Fitting a minibinder to a PadR domain

How can a small helical protein cover a surface that mixes tyrosine rings and methionines with charged side chains and exposed backbone? It must bury the greasy parts while giving the polar groups partners. The surface here belongs to the N-terminal domain-containing PadR transcription regulator of a Thermoplasmata archaeon.

Target: MTIEDYLEVMETKMRGGIFSLVVLYMVNSAKEPIHGYAITKGLMEGTGGRLYIQAGTIYPILKNLINHGLIEFEMVKSHEGPPMKVYRTTKDGREALGEGMHMLVDLFQGVGMTVGKDWPELEVRS

Starting binder: SFRRRRGLSVEEREALLFAELRAGARRVVERAKAEGNTDEDELLRAFREDARDVREEAREDEDLRDDYGLIFRLVFFDALYEVFGR

Backbone model:
Amino acid sequence: MTIEDYLEVMETKMRGGIFSLVVLYMVNSAKEPIHGYAITKGLMEGTGGRLYIQAGTIYPILKNLINHGLIEFEMVKSHEGPPMKVYRTTKDGREALGEGMHMLVDLFQGVGMTVGKDWPELEVRS
Amino acid sequence: SFRRRRGLSVEEREALLFAELRAGARRVVERAKAEGNTDEDELLRAFREDARDVREEAREDEDLRDDYGLIFRLVFFDALYEVFGR
Repeated sequence: MTIEDYLEVMETKMRGGIFSLVVLYMVNSAKEPIHGYAITKGLMEGTGGRLYIQAGTIYPILKNLINHGLIEFEMVKSHEGPPMKVYRTTKDGREALGEGMHMLVDLFQGVGMTVGKDWPELEVRS
Repeated sequence: SFRRRRGLSVEEREALLFAELRAGARRVVERAKAEGNTDEDELLRAFREDARDVREEAREDEDLRDDYGLIFRLVFFDALYEVFGR
């Protein structure tokens, strides 16, 4: 196993819960109910390509969020195609998002306390 | 067709829909790159035409028809990203 192979496995493990939380956030922060592909496009564009969630990843996330009652959908008509789902958060979804974001912050604070001055500076991209 | 494969689970039919649409999106976007065509509206229309039979079969699948539009657009965006490096 090369260093690159090891880092790829590590990246996959770090992404699991974070992507579900990020998708939930995007649904919650949308001013109107949002299409699933708008989530992927918005993350790609908003992070300068840092967060790209492939179809095979975001589709199961959306189904899982629905199955757990954290988001809900309605069907809307499309001008040039079949009806599409648009998503919005439920009350449970908003609570889960809040708790999940606190868990994430606590985790990174603990990492930061351990690493101290060796912690890389975060660079925000547009 | 998805429904002609009786005995397949919803998950198995879903995987086939993804595979068929992904293959179509790749064909359209790779041809566009070879021709120097970067007009996404034209590419989307070409992909819709390429996927005509897949769409008709998905429309008759009560488990998948509501997700067709999502999967269609997701795999199209994946193809753009993979082929054009966006």

The 86-residue binder lays its third helix across the site, with the first helix beside target Tyr59 and the second near the loop from target Glu80 to Pro82. All structures and binding changes here are computed, not measured in a laboratory. Each candidate is compared with the parent sequence, the best binder up to that point.

1. Which direction does binding move with L74I/V75W/Y81I? Sharply downward, by prediction. In the parent sequence, Leu74 rests on target Ala55 and Ile58, Val75 grazes Ala55, and Tyr81 covers target Met44 and Tyr52. The candidate has no reliable pose. Crowding by tryptophan, altered branching at 74 or the missing ring could each be responsible.

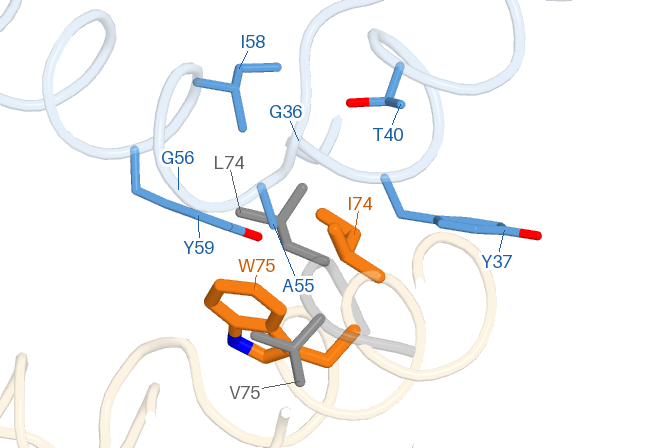
L74I and V75W near target Ala55, Ile58 and Tyr59, with old side chains gray, new ones orange and target residues blue. Throughout, dashed lines are the polar contacts of just the one model drawn; the text counts only contacts that most of the models share.

2. Does R73P/L74M/D78I damage the interface? Yes, binding likely suffers badly, and no convincing complex emerges. Binder Arg73 normally lies against target Tyr37 and Met84, while Asp78 hydrogen-bonds to target Tyr52 and the Ala55 backbone. Proline tends to break helices and isoleucine's side chain cannot hydrogen-bond, so either may hurt.

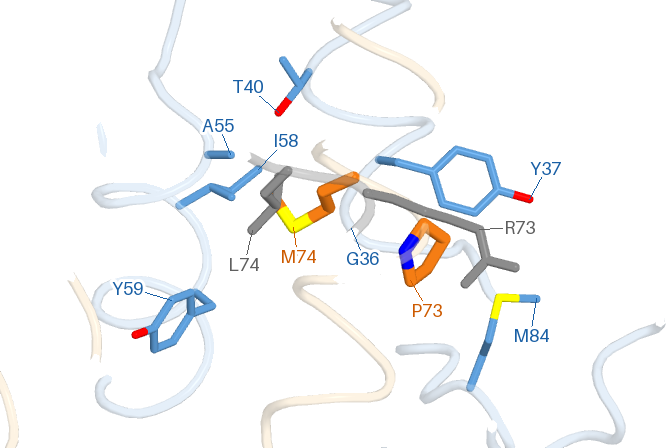
L74M and R73P beside target Tyr37, Ala55, Ile58 and Met84.

3. Does the R55A/D78W variant lose affinity? Yes, a large loss is predicted, with the binder's placement uncertain. Alanine removes the long side chain that leans on target Pro82, and tryptophan puts a bulky ring system where a small carboxylate accepts hydrogen bonds.

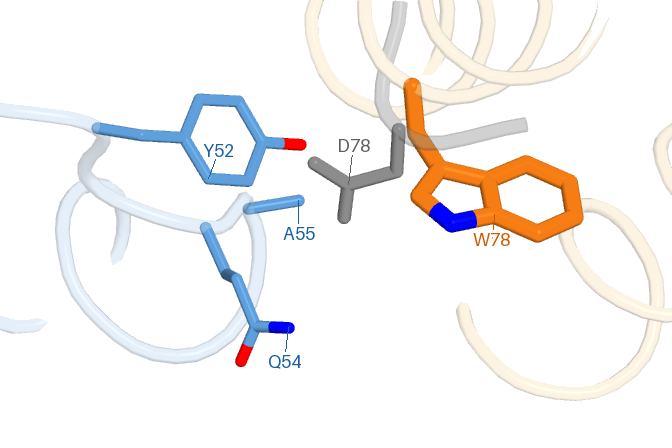
D78W, laid onto the parent's pose, with target Tyr52, Gln54 and Ala55.

4. Is binding tighter, looser or the same with E14D/L70V? About the same in the model, so the parent sequence stays. Shorter Asp14 gives up the salt bridge to target Lys63 and the hydrogen bond to Tyr59. Val70 trades target Gly36 and Tyr59 for Lys85. New packing elsewhere, on target Gly56 and Glu80, may compensate.

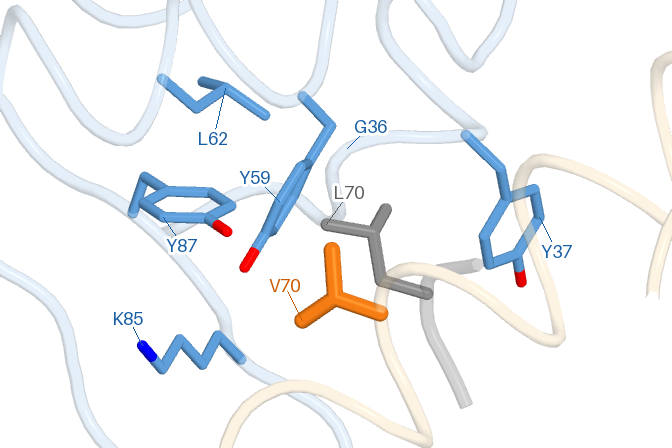
L70V among target Gly36, Tyr59 and Lys85.

5. Where does R22I/D66A/L74R take binding? Far downward, the prediction says, leaving no dependable pose. Binder Arg22 has no steady partner on the target, and Asp66 touches target Met75. The likeliest culprit is Arg74, which brings a charge to the nonpolar patch at target Ala55 and Ile58.

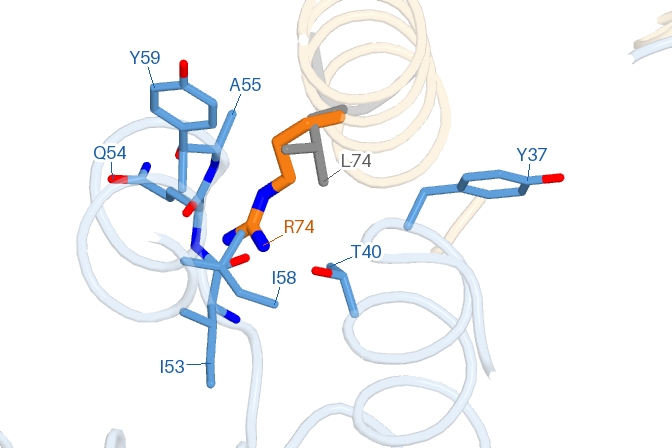
L74R, laid onto the parent's pose, near target Ala55 and Ile58.

6. Does E14Y/F18M/R48L harm the interface? Yes, binding likely suffers. Tyr14 still touches target Tyr59 but loses the hydrogen bond to it and the Lys63 salt bridge. Met18 keeps target Ala55 but leaves Tyr59, and Leu48 exchanges a salt bridge with target Glu80 for contact with Gly81. New bonds from binder Arg45 and Arg73 to that loop apparently fall short.

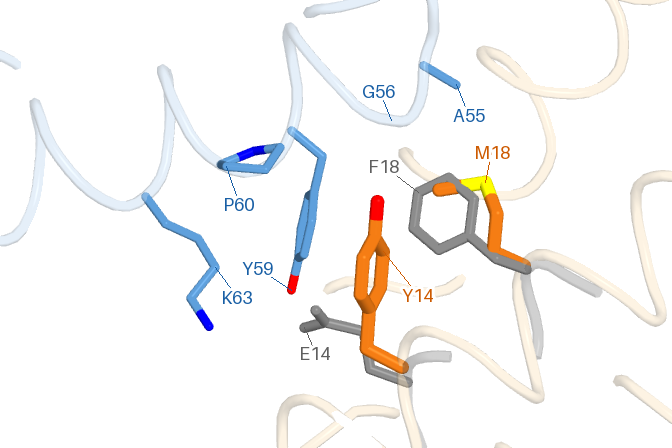
E14Y and F18M facing target Ala55, Tyr59 and Lys63.

7. Is affinity lost with L70I/D78E? Yes, predicted affinity falls steeply. Ile70 keeps target Tyr59 and moves from Gly36 to Lys85. Glu78 still bonds to the target Ala55 backbone but loses the Tyr52 hydrogen bond and Gln54 contact, while binder Phe77 also leaves Tyr52. One extra methylene may misplace the carboxylate.

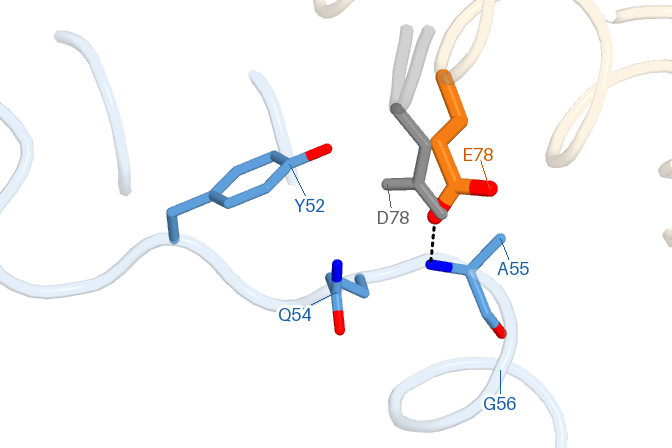
D78E with target Tyr52, Gln54 and Ala55.

8. What is the verdict on Y68R/E82H? Much looser, as modelled, with no settled arrangement. Binder Tyr68 lies on target Pro82, the kind of contact aromatic rings make well, whereas binder Glu82 has no steady target partner. Losing the ring is a plausible cause, though unproven.

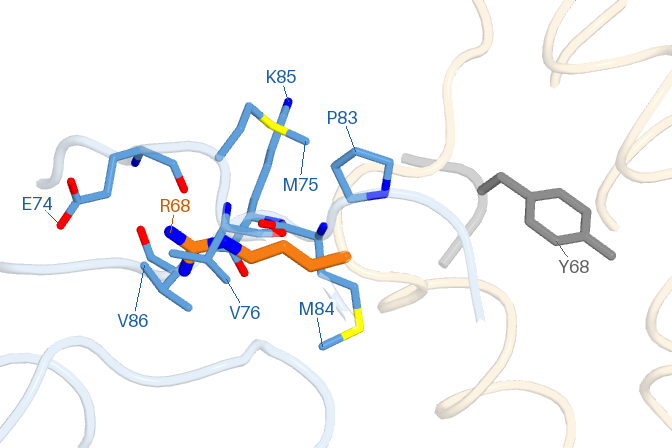
Y68R, laid onto the parent's pose, near target Met75, Pro83 and Met84.

9. Which way does binding go with L70K/R73H? Strongly downward in the prediction, which finds no trustworthy pose. Lysine adds a charge where leucine meets target Gly36 and Tyr59. Histidine may lack arginine's reach across target Tyr37 and Met84 to a hydrogen bond with Ser78.

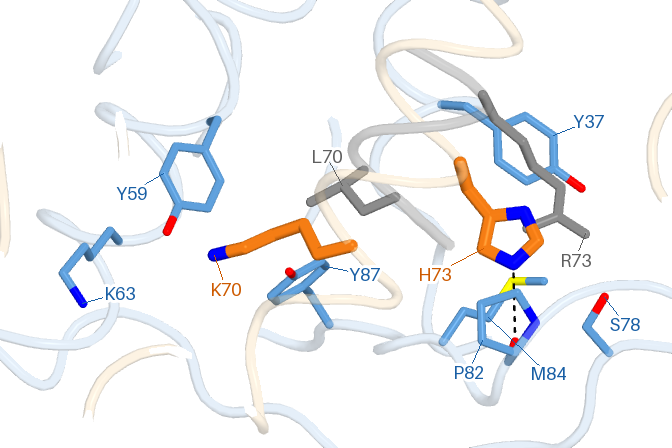
L70K and R73H near target Tyr37, Tyr59, Ser78 and Met84.

10. Would D67A/I71F damage the interface? Yes, binding likely suffers severely, and the docking becomes uncertain. Binder Asp67 hydrogen-bonds to target Tyr59 and forms a salt bridge with Lys85, and alanine can do neither. Phenylalanine may also crowd Tyr59, against which binder Ile71 sits.

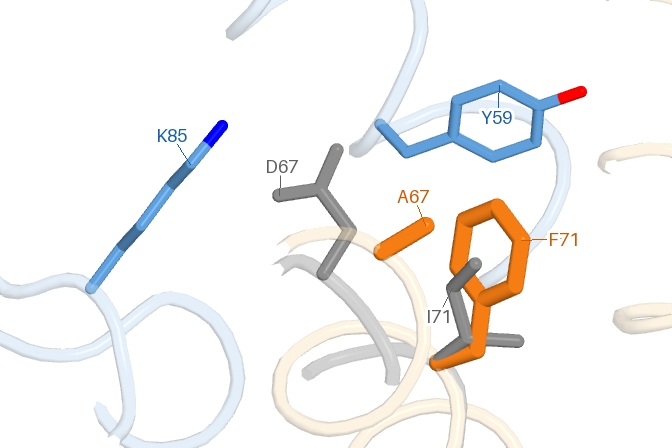
D67A and I71F beside target Tyr59 and Lys85.

11. Does the L70T/F77L variant lose affinity? No, it is predicted to gain affinity, and it becomes the parent sequence. Thr70 replaces packing on target Gly36 and Tyr59 with a hydrogen bond to the Lys85 backbone. Leu77 keeps target Thr40 and Lys41, releases Met44 and Tyr52, and picks up Tyr37. Satisfying exposed backbone may help, but the substitutions cannot be credited separately.

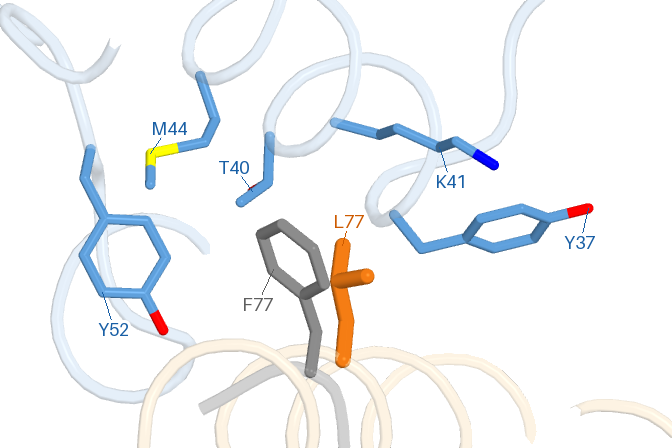
F77L among target Tyr37, Thr40, Lys41, Met44 and Tyr52.

12. Tighter, looser or unchanged with G69I/D78E? Far looser, by computation. Binder Gly69 only brushes target Pro82 to Met84, while Ile69 reaches Met75. Glu78 again loses its hold on target Tyr52 and Gln54, and new salt bridges to target Lys63 and Lys85 do not rescue the candidate. The repeat suggests that length matters at 78.

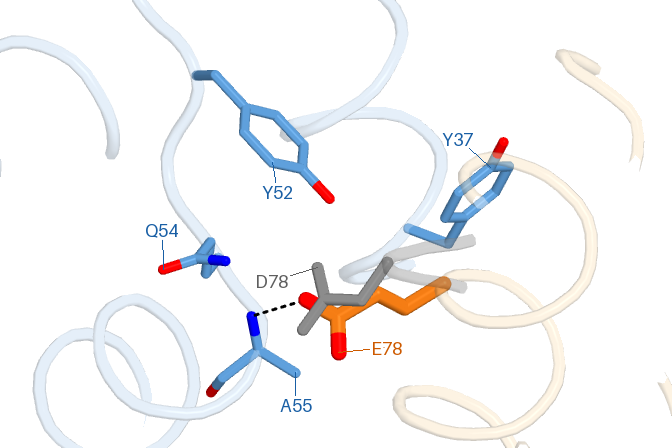
D78E near target Tyr37, Tyr52, Gln54 and Ala55.

13. In which direction does E14R/D67V/Y68V move binding? Steeply downward, according to the model, with no credible pose. Arg14 puts a positive charge opposite target Lys63, Val67 cannot pair with target Lys85, and Val68 removes the ring from target Pro82. Any of these could contribute.

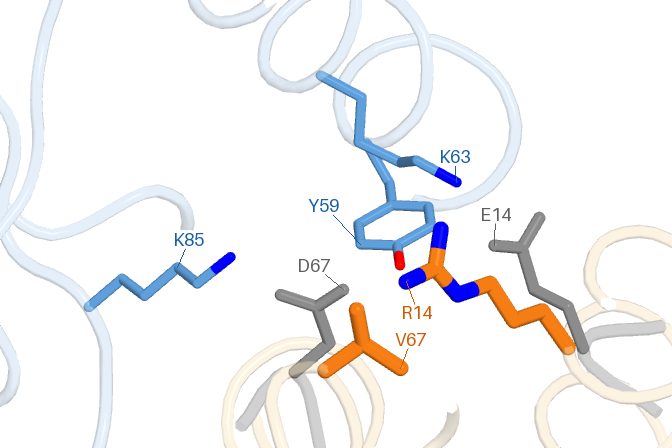
E14R and D67V, laid onto the parent's pose, with target Tyr59, Lys63 and Lys85.

14. Does Y68H/V75G/L77Q hurt the interface? Yes, binding likely suffers greatly. His68 still sits on target Pro82, but Gly75 loses its light touch on Ala55, and polar Gln77 only skims target Tyr37, Thr40 and Lys41. Glycine may also loosen the binder's helix.

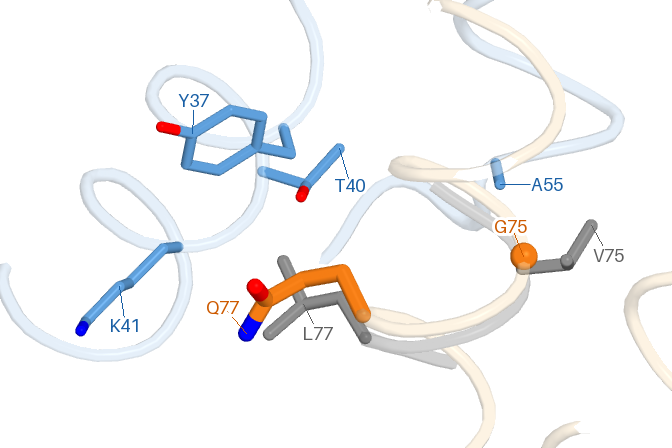
L77Q and V75G near target Tyr37, Thr40, Lys41 and Ala55.

15. Does F18W/R55Y/D67V cost affinity? Yes, a great deal is predicted to be lost. Trp18 preserves the packing on target Ala55 and Tyr59, as Tyr55 does on target Pro82. Val67, however, hardly reaches target Tyr59 or Lys85, making the vanished hydrogen bond and salt bridge the leading suspects.

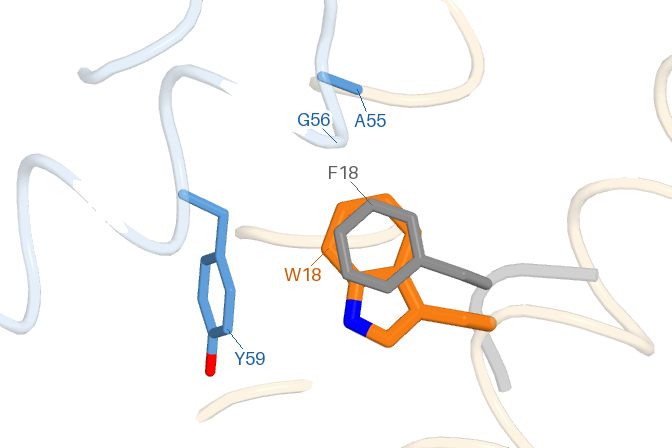
F18W against target Ala55, Gly56 and Tyr59.

16. How should V10L/E20D/V75I be judged? Tighter in the model, and these substitutions are carried forward. Positions 10 and 20 have no steady target contact before or after, and Ile75 grazes target Ala55 much as valine does. Elsewhere, binder Arg45 gains a salt bridge to target Glu80, while binder Glu14 lets go of Tyr59. The contacts do not clearly explain the gain.

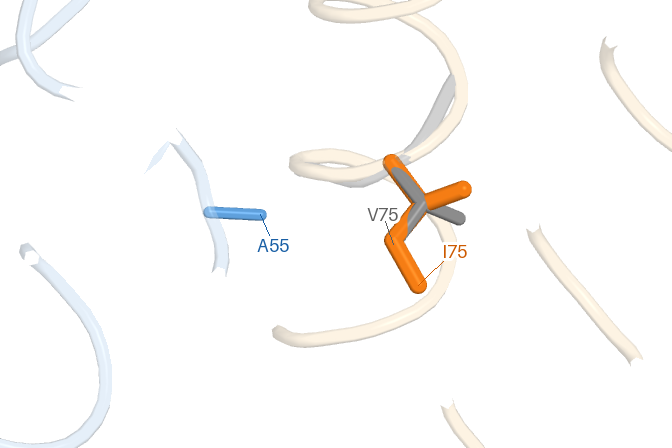
V75I beside target Ala55.

17. What does I71Y/L77V do to binding? It sends predicted binding far downward. Tyr71 still meets target Tyr59, but Val77 trades target Thr40 for Tyr37 while keeping Lys41. Binder Phe18 leaves Tyr59, Asp78 loses a backbone hydrogen bond with target Tyr52, and the Arg45 salt bridge disappears. A bulkier 71 and shorter 77 may reseat the helix.

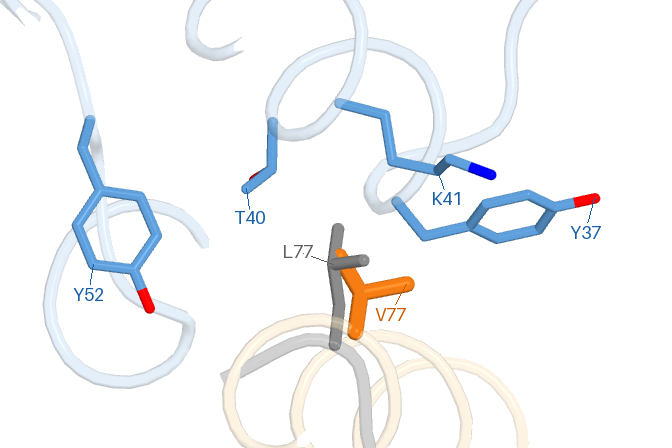
L77V with target Tyr37, Thr40, Lys41 and Tyr52.

The best design overall is candidate 16, which carries V10L/E20D/L70T/V75I/F77L. Its modelled interface is confident, and it is predicted to bind far better than the starting binder.

Final binder: SFRRRRGLSLEEREALLFADLRAGARRVVERAKAEGNTDEDELLRAFREDARDVREEAREDEDLRDDYGTIFRLIFLDALYEVFGR

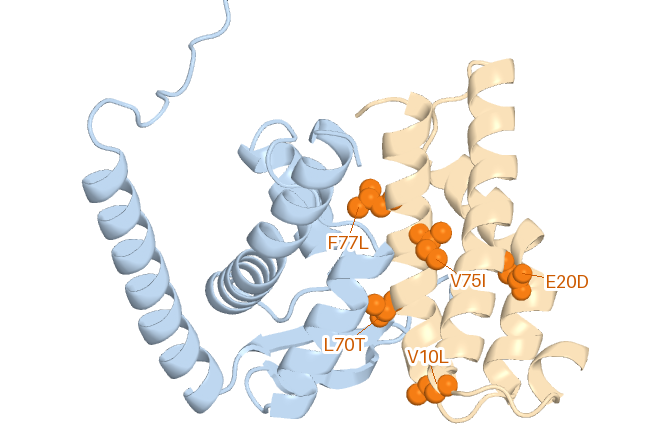
The final complex, with the target pale blue, the binder pale orange and side chains that differ from the start as orange spheres.

What does this target want from a binder? Because substitutions always come in groups, each preference is an inference. The predictions favor a third helix held by aspartates: Asp67 against target Tyr59 and Lys85, and Asp78 against target Tyr52 and the Ala55 backbone. Between them, they favor Thr70 bonding to the target Lys85 backbone and medium-sized aliphatic side chains, with Ile71 on target Tyr59, Leu74 on Ala55 and Ile58, and Leu77 on Thr40 and Lys41.

Around that core, the favored design keeps rings at binder Phe18, Tyr68 and Tyr81, an acid at 14 facing target Lys63, Arg73 across target Tyr37 and Met84, and Arg45 and Arg48 paired with target Glu80. The predictions argue against lengthening or removing the acid at 78, removing the acid at 67, adding positive charge at 14, 70 or 74, placing rings at 71 or 75, shortening Leu77 or making it polar, and putting proline or a new glycine into the third helix.